The target is thioredoxin from Rubinisphaera brasiliensis, a member of a family of small proteins that reduce disulfide bonds.

Target sequence: MAVKHANDSTFSQAVLQSNVPVLVDFHADWCPPCRMMDSTVNEIADELGPNADVVKVNVDDAQETAASYGIRSIPTFAVVHNGQVQTQLTGVVPKDQLLTELQRFTTM

Starting minibinder, 93 residues: KKKKRRRLYYVLVRFRPEGSKEEYAMVKFGLTEEQAEEFKRRLEELFKKYGIEDYEIEIEPSKRFREVDEDEEEKEVVDEALEIVEKMIRSAQ

The two are predicted to dock like this:
């Protein structure tokens, strides 16, 4: 399943109203560390399939959303479950760390 | 409060602890020029404290501007960013 994208107008539907846990990847085009994580994020999406969603949010296209969540550094990964942010991790992080945080909320 | 319109900057940070195969990186954005310069200076001190010699810090202007109060506590923004980087350093050791 391909990674989804959201902006200020679609964030609530794609992330807050999701029936599964969501890994949110806050990024920007001018952010090389963000691109370093692209393969990791794609692998997570593939491995979890329907048990989780992965949603990319470009901070230039989602400025209100980024501000409301205090996103001041990127990449920032947020795990959202039942409309609540459970964890935020900033910077290039290992795949297993992201998987572990997201899988806390999957039904397996 | 008095406000000034300031061009915003972002700071790209990359580092590799001695002996580590992994590089760590992040971008702090939304800073004034003074904040970006302070962040860079304090990052260099932080890297020295932890013995990190393989690093790069780049300050780049963004296309954004923001009204910023002259009396606003700009040090707290830099402190928060430094805590993020310090956590990354500690997790790498």
């Amino acid at each position: 399943m391909a990674v989804k994208h959201a902006n200020d107008s679609t964030f609530s539907q794609a992330v807050l109203q999701s029936n599964v846990p969501v890994l949110v990847d806050f990024h920007a085009d001018w952010c090389p560390p963000c691109r370093m994580m692209d393969s990791t994020v794609n692998e997570i999406a593939d491995e979890l399939g329907p048990n989780a969603d992965v949603v990319k949010v470009n901070v230039d296209d989602a400025q209100e959303t980024a501000a409301s969540y205090g996103i001041r550094s990127i990449p920032t990964f947020a795990v959202v479950h039942n409309g609540q942010v459970q964890t935020q991790l900033t910077g290039v992080v290992p795949k297993d760390q992201l998987l572990t945080e997201l899988q806390r909320f999957t039904t397996m | 409060k008095k406000k000034k319109r300031r061009r915003l900057y972002y700071v790209l940070v990359r580092f590799r602890p001695e002996g580590s195969k992994e590089e760590y990186a992040m971008v702090k954005f939304g800073l004034t020029e003074e904040q970006a310069e302070e962040f860079k200076r304090r990052l260099e001190e932080l890297f020295k404290k932890y013995g990190i010699e393989d690093y790069e810090i780049e300050i780049e202007p963004s296309k954004r501007f923001r009204e910023v109060d002259e009396d606003e506590e700009e040090k707290e923004v830099v402190d928060e960013a430094l805590e993020i980087v310090e956590k990354m350093i500690r997790s790498a050791q």

The target's site centred on Trp30, Cys31, Pro32 and Pro33, with Met36 nearby. Around them lay Val59, Asp60 and Gln63, a loop from Arg72 to Ile74, and the stretch from Thr90 to Val92. The binder's second strand ran across this surface, making backbone hydrogen bonds to the target's Arg72, Ile74 and Val92.

All structures and outcomes here are model predictions, untested in the laboratory. Each step changed binder residues in the reference, the best design up to that point, and the contact partners named are the target's.

## Step 1: E23K, F29D, R64Y

The binder's Phe29, on the second strand, lay against the target's Trp30 and Ile71 through Ile74. Arg64, on the fourth strand, formed a salt bridge with Asp60, and Glu23, in a loop, grazed Val92. Judged against the reference, the variant's predicted hold was far looser.

Asp29 kept only Trp30 and the backbone bond to Arg72. Tyr64 hydrogen-bonded to Asp60, and Lys23 remained peripheral. Placing a charge on a greasy patch was probably costly, though no change was isolated.

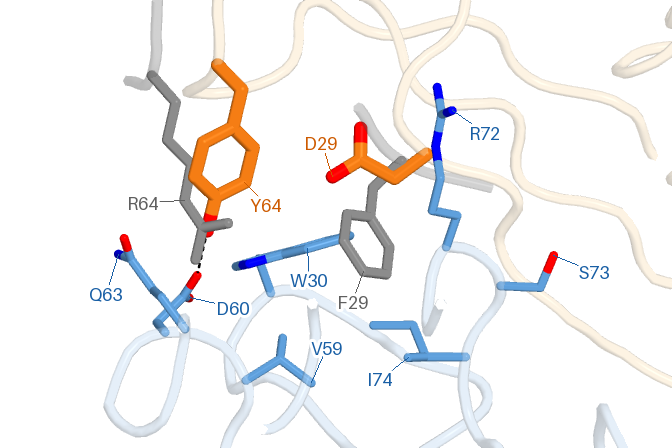
F29D and R64Y near the target's Trp30, Asp60 and Ile74, with old side chains gray, new ones orange and target residues blue. Dashes in these pictures mark polar contacts in a single prediction; only those that persist from model to model count as bonds in the text.

## Step 2: F29S, E80R

Phe29 was changed again, together with Glu80, which reached from the second helix to form a salt bridge with the target's Arg72. The variant's predicted affinity decreased sharply.

The model could not place this binder reliably. Serine presumably left the hydrophobic patch uncovered, while Arg80 may have repelled Arg72.

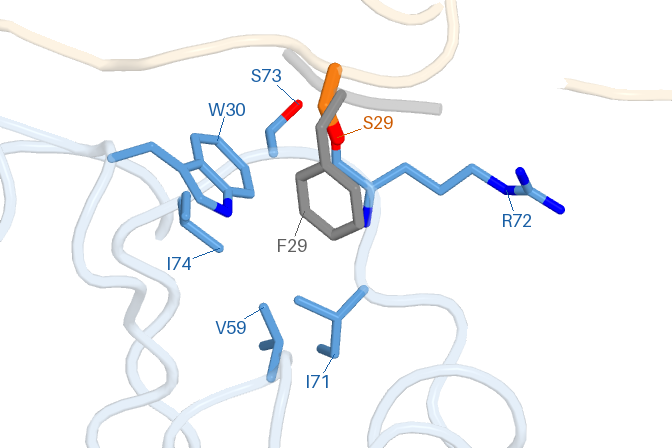
F29S with the target's Trp30, Val59 and Ile71 through Ile74.

## Step 3: L12V, E23M, V27S

Val27, on the second strand, touched the target's Trp30, Cys31 and Pro33. Leu12, on the first strand, had no stable partner, and Glu23 skimmed Val92. Against the reference, this set likely lost heavily on binding.

Ser27 kept Trp30 and its backbone bond to Ile74 but lost Cys31 and Pro33. Val12 reached both prolines and Met23 reached Met36, yet these gains apparently could not offset a small polar residue at the centre.

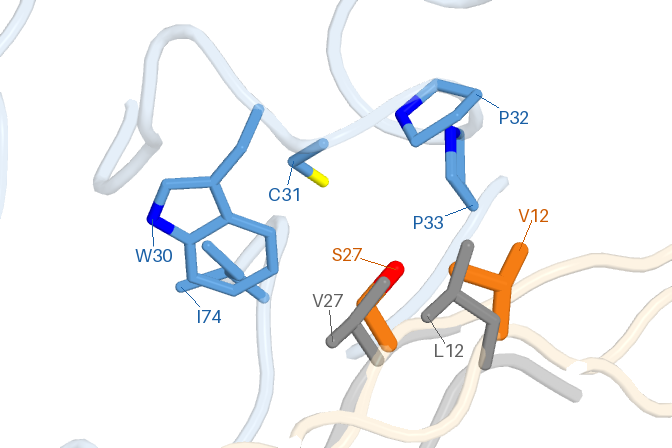
V27S and L12V beside the target's Trp30 through Pro33 and Ile74.

## Step 4: Y10N, A25I, K28L

Tyr10, on the first strand, rested on the target's Trp30. On the second strand, Ala25 touched Pro33 and Lys28 lay along Arg72. Introducing these changes left predicted affinity about unchanged.

Asn10 still met Trp30, Ile25 added Met36, and Leu28 shifted to Ser73. The extra hydrophobic contact brought no evident net benefit, and the starting design remained the reference.

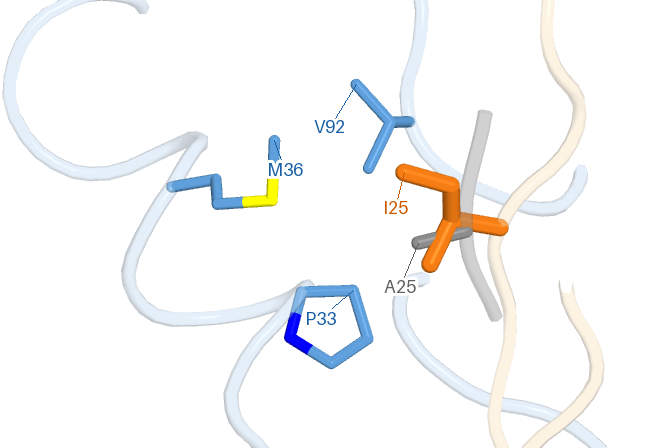
A25I with the target's Pro33, Met36 and Val92.

## Step 5: K2R, K28H, F29L

Lys28 leaned on the target's Arg72 and Phe29 covered the patch beside Trp30, while Lys2 had no lasting contact. From what the model said, these changes likely enhanced binding, and the variant became the reference.

His28 hydrogen-bonded to Ser73 and to the backbone of Arg72. Leu29 kept hydrophobic contact with Trp30 and Ile74, and Arg2 stayed uninvolved. Replacing a positive charge beside Arg72 with a hydrogen-bonding ring may have helped, but so may the leucine's fit.

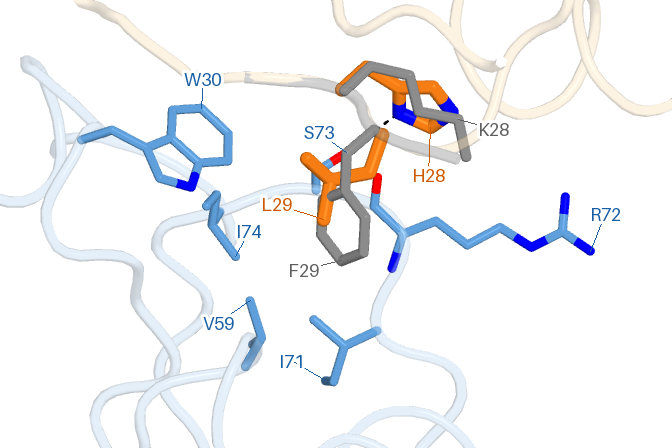
F29L and K28H against the target's Trp30, Arg72, Ser73 and Ile74.

## Step 6: Y10N, H28L

Tyr10 sat against the target's Trp30, and His28 bonded to Arg72 and Ser73. Under these changes, predicted binding was worse.

Asn10 retained Trp30, but Leu28, whose side chain cannot form hydrogen bonds, only brushed the loop. The lost bonds may have contributed, perhaps in combination with the smaller side chain on Trp30.

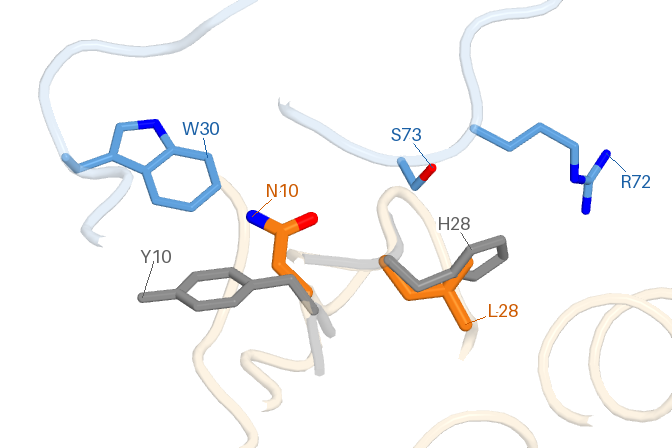
H28L and Y10N with the target's Trp30, Arg72 and Ser73.

## Step 7: Y10W, E23W, R64F

Tyr10 touched the target's Trp30, Glu23 skimmed Met36 and Val92, and Arg64 paired with Asp60. Judged against the reference, the variant's modelled hold was neither firmer nor looser.

Trp10 stayed on Trp30, Trp23 grazed Val92, and Phe64 lay against Asp60. The salt bridge therefore seemed dispensable, as exposed ones often are.

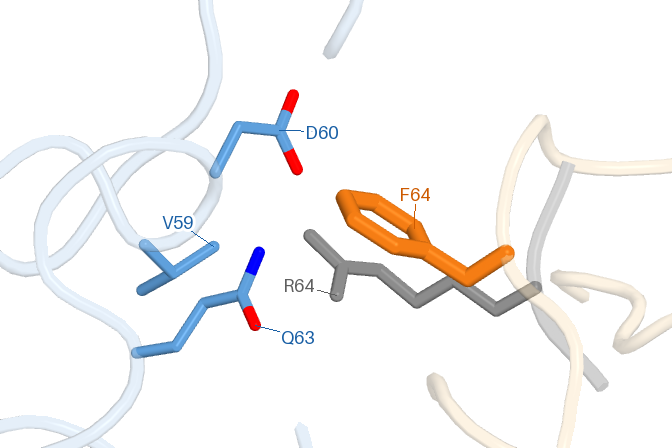
R64F near the target's Val59, Asp60 and Gln63.

## Step 8: P17M, Q35E, E83R

Pro17 in a loop, Gln35 on the first helix and Glu83 on the second all lacked stable target contacts. The variant's predicted affinity was maintained.

Their replacements made none either, which probably explains the tolerance.

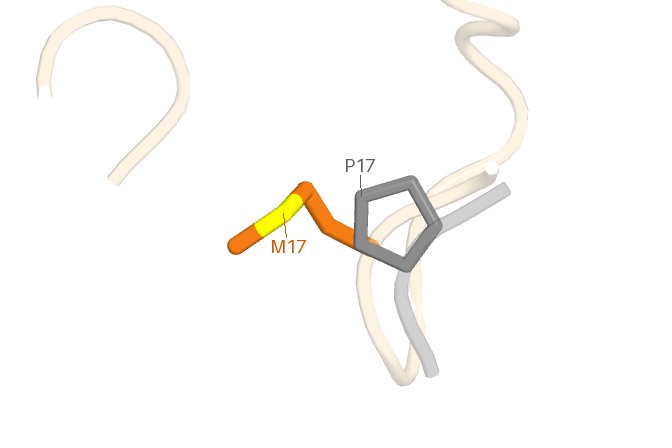
P17M, with no target residue close enough to be drawn.

## Step 9: R14L, A25G

Arg14, on the first strand, had no consistent partner. Ala25 touched the target's Pro33 and made a backbone bond to Val92. Against the reference, this pair likely won on binding, and it was carried forward.

Leu14 now covered Pro33, and Gly25 kept the backbone bond. The binder's Glu23, Val27 and Met88 gained contact with Met36, Ile74 and Gly91 respectively, while Glu80 lost its salt bridge. Glycine may have let the strand settle closer as leucine took over the nonpolar proline ring, though their contributions were not separated.

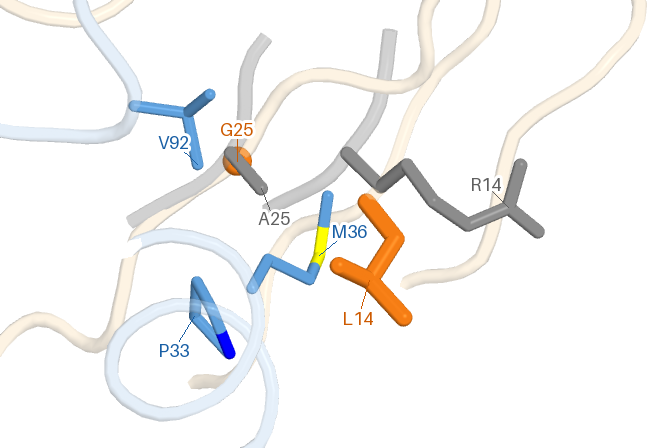
A25G and R14L beside the target's Pro33, Met36 and Val92.

## Step 10: L14R, G25F

Leu14 covered the target's Pro33, and Gly25 bonded to the backbone of Val92. Introducing these changes greatly decreased predicted affinity.

Arg14 left the interface. Phe25 touched Pro32, Pro33 and Met36, but the binder's Leu12, Glu23 and Val27 lost Pro33, Met36 and Ile74 respectively. The bulky ring may have propped the surfaces apart, compounding the loss of leucine.

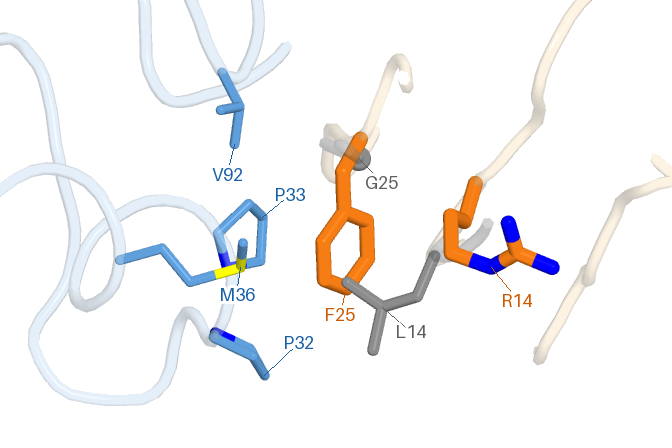
G25F and L14R with the target's Pro32, Pro33, Met36 and Val92.

## Step 11: H28L, S62G, I84N

His28 bonded to the target's Arg72 and Ser73, Ile84 on the second helix touched Thr90, and Ser62 sat in a loop without a partner. According to the model, these changes likely had no effect on binding.

Leu28 lay against Arg72, Asn84 kept Thr90, and Gly62 stayed free. The binder's Val77 and Met88 picked up Arg72 and Val92. Histidine's hydrogen bonds thus appeared replaceable here, possibly by this added packing.

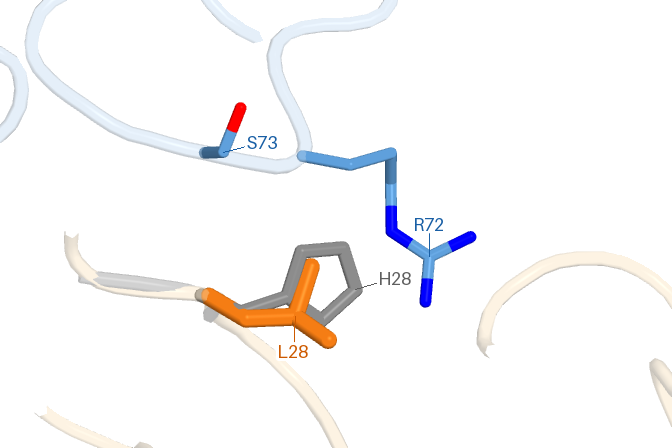
H28L next to the target's Arg72 and Ser73.

## Step 12: Y10G, H28L, R90K

Tyr10 rested on the target's Trp30 and His28 engaged Arg72 and Ser73, while the binder's Arg90, on the second helix, had no stable contact. Under these changes, predicted binding was much worse.

Gly10 lost Trp30, Leu28 scarcely reached the loop, and Lys90 remained uninvolved. Since H28L had just been tolerated, glycine was the likelier culprit: it removed the side chain and may also have destabilised the strand.

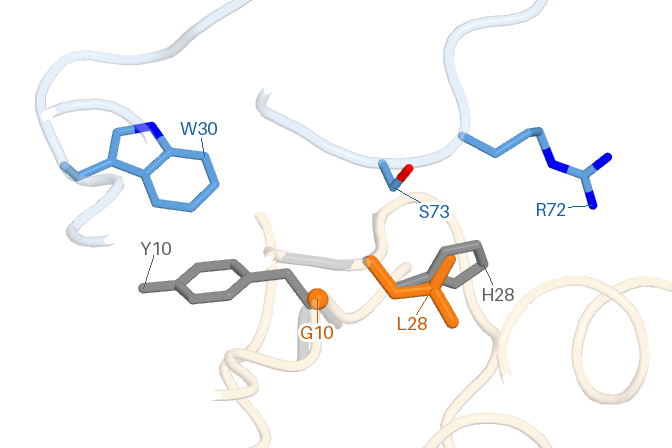
H28L and Y10G near the target's Trp30, Arg72 and Ser73.

## Step 13: Y10F, Y24D, M26S

Tyr10 touched the target's Trp30. On the second strand, Tyr24 lay against Val92, and Met26 lightly met Pro33, Ser73, Ile74, Thr90 and Gly91. Judged against the reference, the variant's predicted hold was looser.

Phe10 kept Trp30, Ser26 touched even less than methionine had, and Asp24 hydrogen-bonded to the backbone of Val92. The binder's Gly25 lost its own bond to Val92, and His28 its bond to Arg72. The smaller polar side chains may have unsettled the strand.

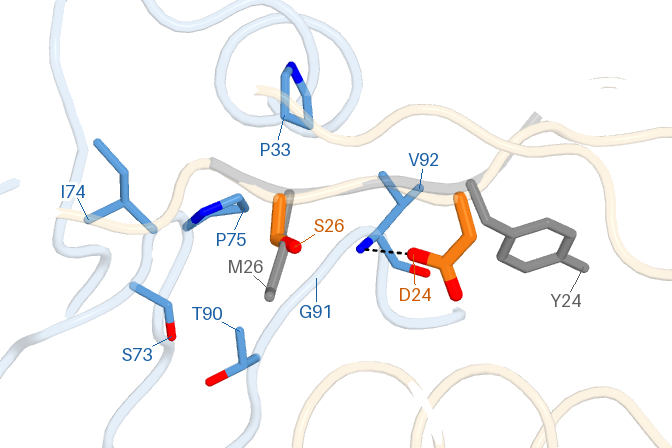
M26S and Y24D with the target's Pro33, Ile74 and Thr90 through Val92.

## Step 14: G25I, M26Q, I84H

Gly25 bonded to the target's Val92, Met26 skimmed the surface around Ile74, and Ile84 touched Thr90. The variant's predicted affinity decreased.

Ile25 met Pro33 but lost the backbone bond, and the binder's Leu12, Leu14 and Glu23 lost Pro32, Pro33 and Met36 respectively. Gln26 and His84 made only glancing contacts. Isoleucine had been tolerated in step 4, before Leu14 arrived, so the two may have competed for Pro33.

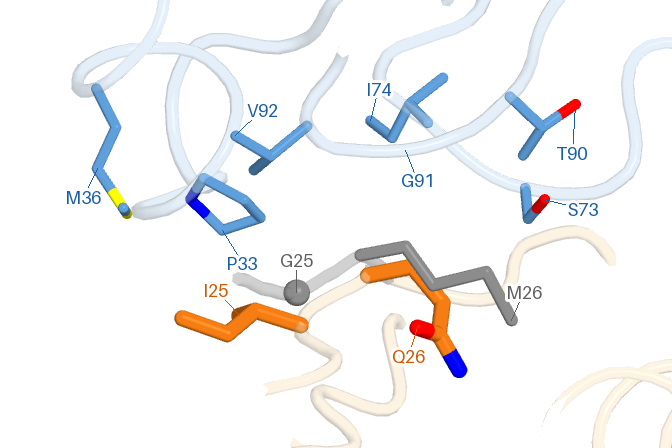
G25I and M26Q near the target's Pro33, Met36, Ile74 and Val92.

## Step 15: Y10N, E37K

Tyr10 lay on the target's Trp30, while Glu37 on the first helix had no partner. Against the reference, this pair likely tied on binding.

Asn10 only grazed Trp30, Lys37 made no contact, and the binder's Val27 lost its packing against Ile74. An aromatic ring at position 10 seemed unnecessary. Because Y10N and H28L were each tolerated in other variants, neither alone readily explained step 6.

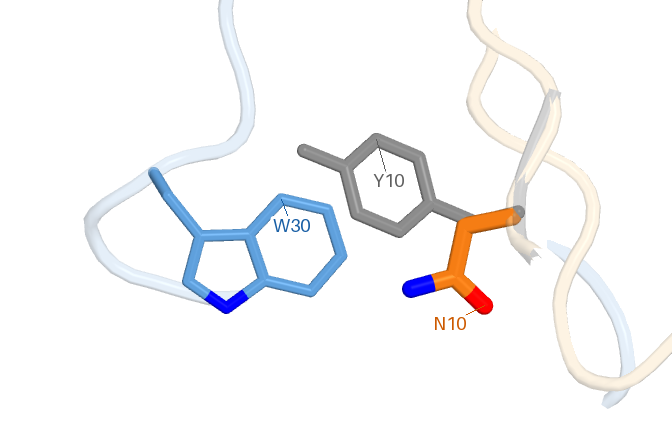
Y10N beside the target's Trp30.

## Step 16: V27A, L29F, L31Y

Val27 nestled among the target's Trp30, Cys31, Pro33 and Ile74. Leu29 touched Trp30, Arg72 and Ile74, and the binder's Leu31, further along the strand, brushed Arg72. Introducing these changes sharply decreased predicted affinity.

Ala27 kept only Trp30 and its backbone bond. Phe29 added Val59 and Ile71, Tyr31 stayed marginal, and the binder's His28 lost Arg72. As in step 3, shrinking Val27 probably left a central gap, though the larger Phe29 may have contributed.

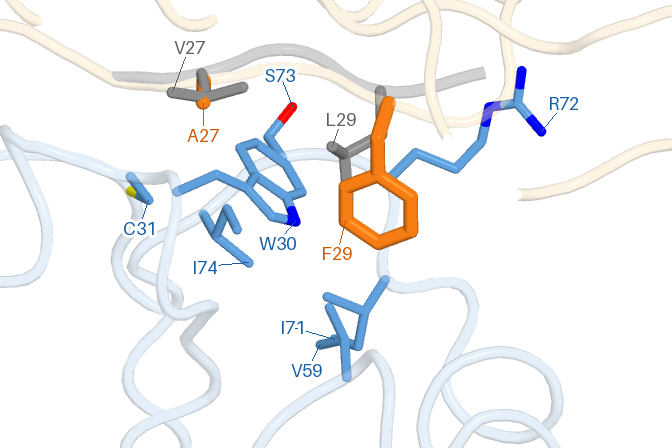
L29F and V27A with the target's Trp30, Cys31, Val59 and Ile71 through Ile74.

## Step 17: L12V, L14M, M88I

Leu12 touched the target's Pro32 and Pro33, Leu14 touched Pro33, and Met88 on the second helix met Gly91. The model indicated that these changes likely had no effect on binding.

Val12 kept Pro32, Met14 spanned Pro33 and Met36, and Ile88 skimmed Thr90 through Val92. Both prolines stayed covered, suggesting that nonpolar character mattered more here than exact shape.

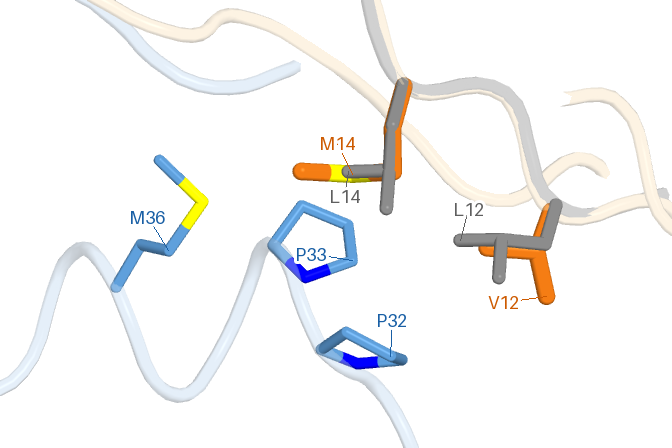
L14M and L12V over the target's Pro32, Pro33 and Met36.

## Step 18: F65Y, V77P

Phe65, on the fourth strand, had no stable partner, and Val77 on the second helix grazed the target's Arg72. Under these changes, predicted binding was essentially unaffected.

Tyr65 stayed out of contact, Pro77 settled against Arg72, and the binder's Leu29 lost Ile74. These small shifts may have cancelled out.

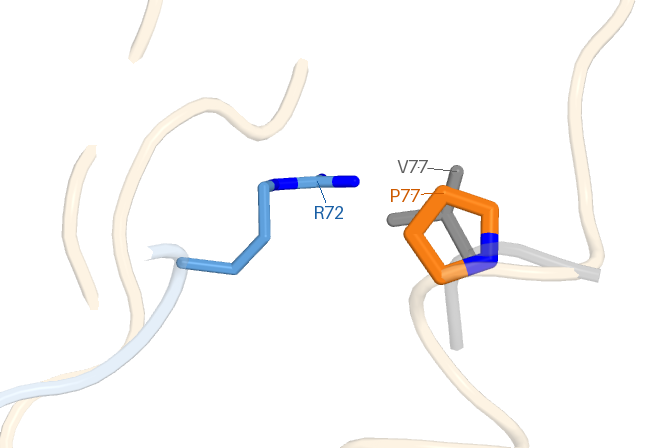
V77P next to the target's Arg72.

## What the target wants

The best design came from step 9 and carried K2R, R14L, A25G, K28H and F29L. It was predicted to bind far better than the start, with a confidently modelled interface.

Final sequence: KRKKRRRLYYVLVLFRPEGSKEEYGMVHLGLTEEQAEEFKRRLEELFKKYGIEDYEIEIEPSKRFREVDEDEEEKEVVDEALEIVEKMIRSAQ

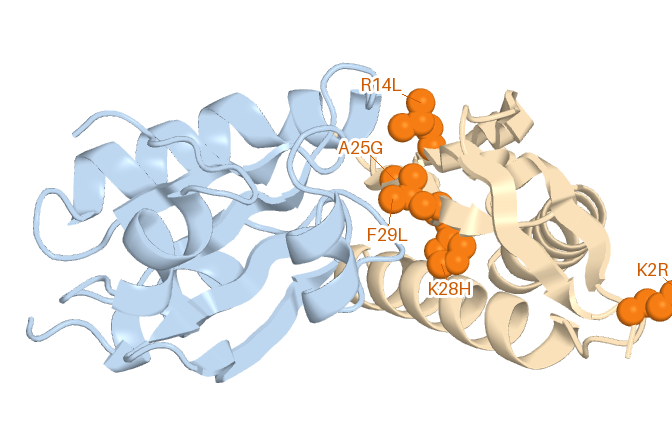
The final complex, with the target pale blue, the binder pale orange and side chains that differ from the start as orange spheres.

The predictions favor a binder strand anchored by backbone bonds from positions 25, 27 and 29 to the target's Val92, Ile74 and Arg72. They favor valine at 27 and a hydrophobic residue such as leucine at 29, covering the target's Trp30 and Ile74. Nonpolar side chains at 12 and 14 suit the target's prolines, with glycine at 25 leaving room. Histidine at 28 suits Arg72 and Ser73, although its hydrogen bonds were sometimes replaceable. Position 10 accepted aromatic residues or asparagine beside Trp30, and the salt bridges from 64 and 80 appeared optional.

Because changes came in groups, the warnings are inferences. The predictions disfavor shrinking Val27, small polar or charged residues at 29, glycine at 10, bulk at 25 in place of the Leu14 and Gly25 pairing, and replacing Tyr24 and Met26 together with small polar residues.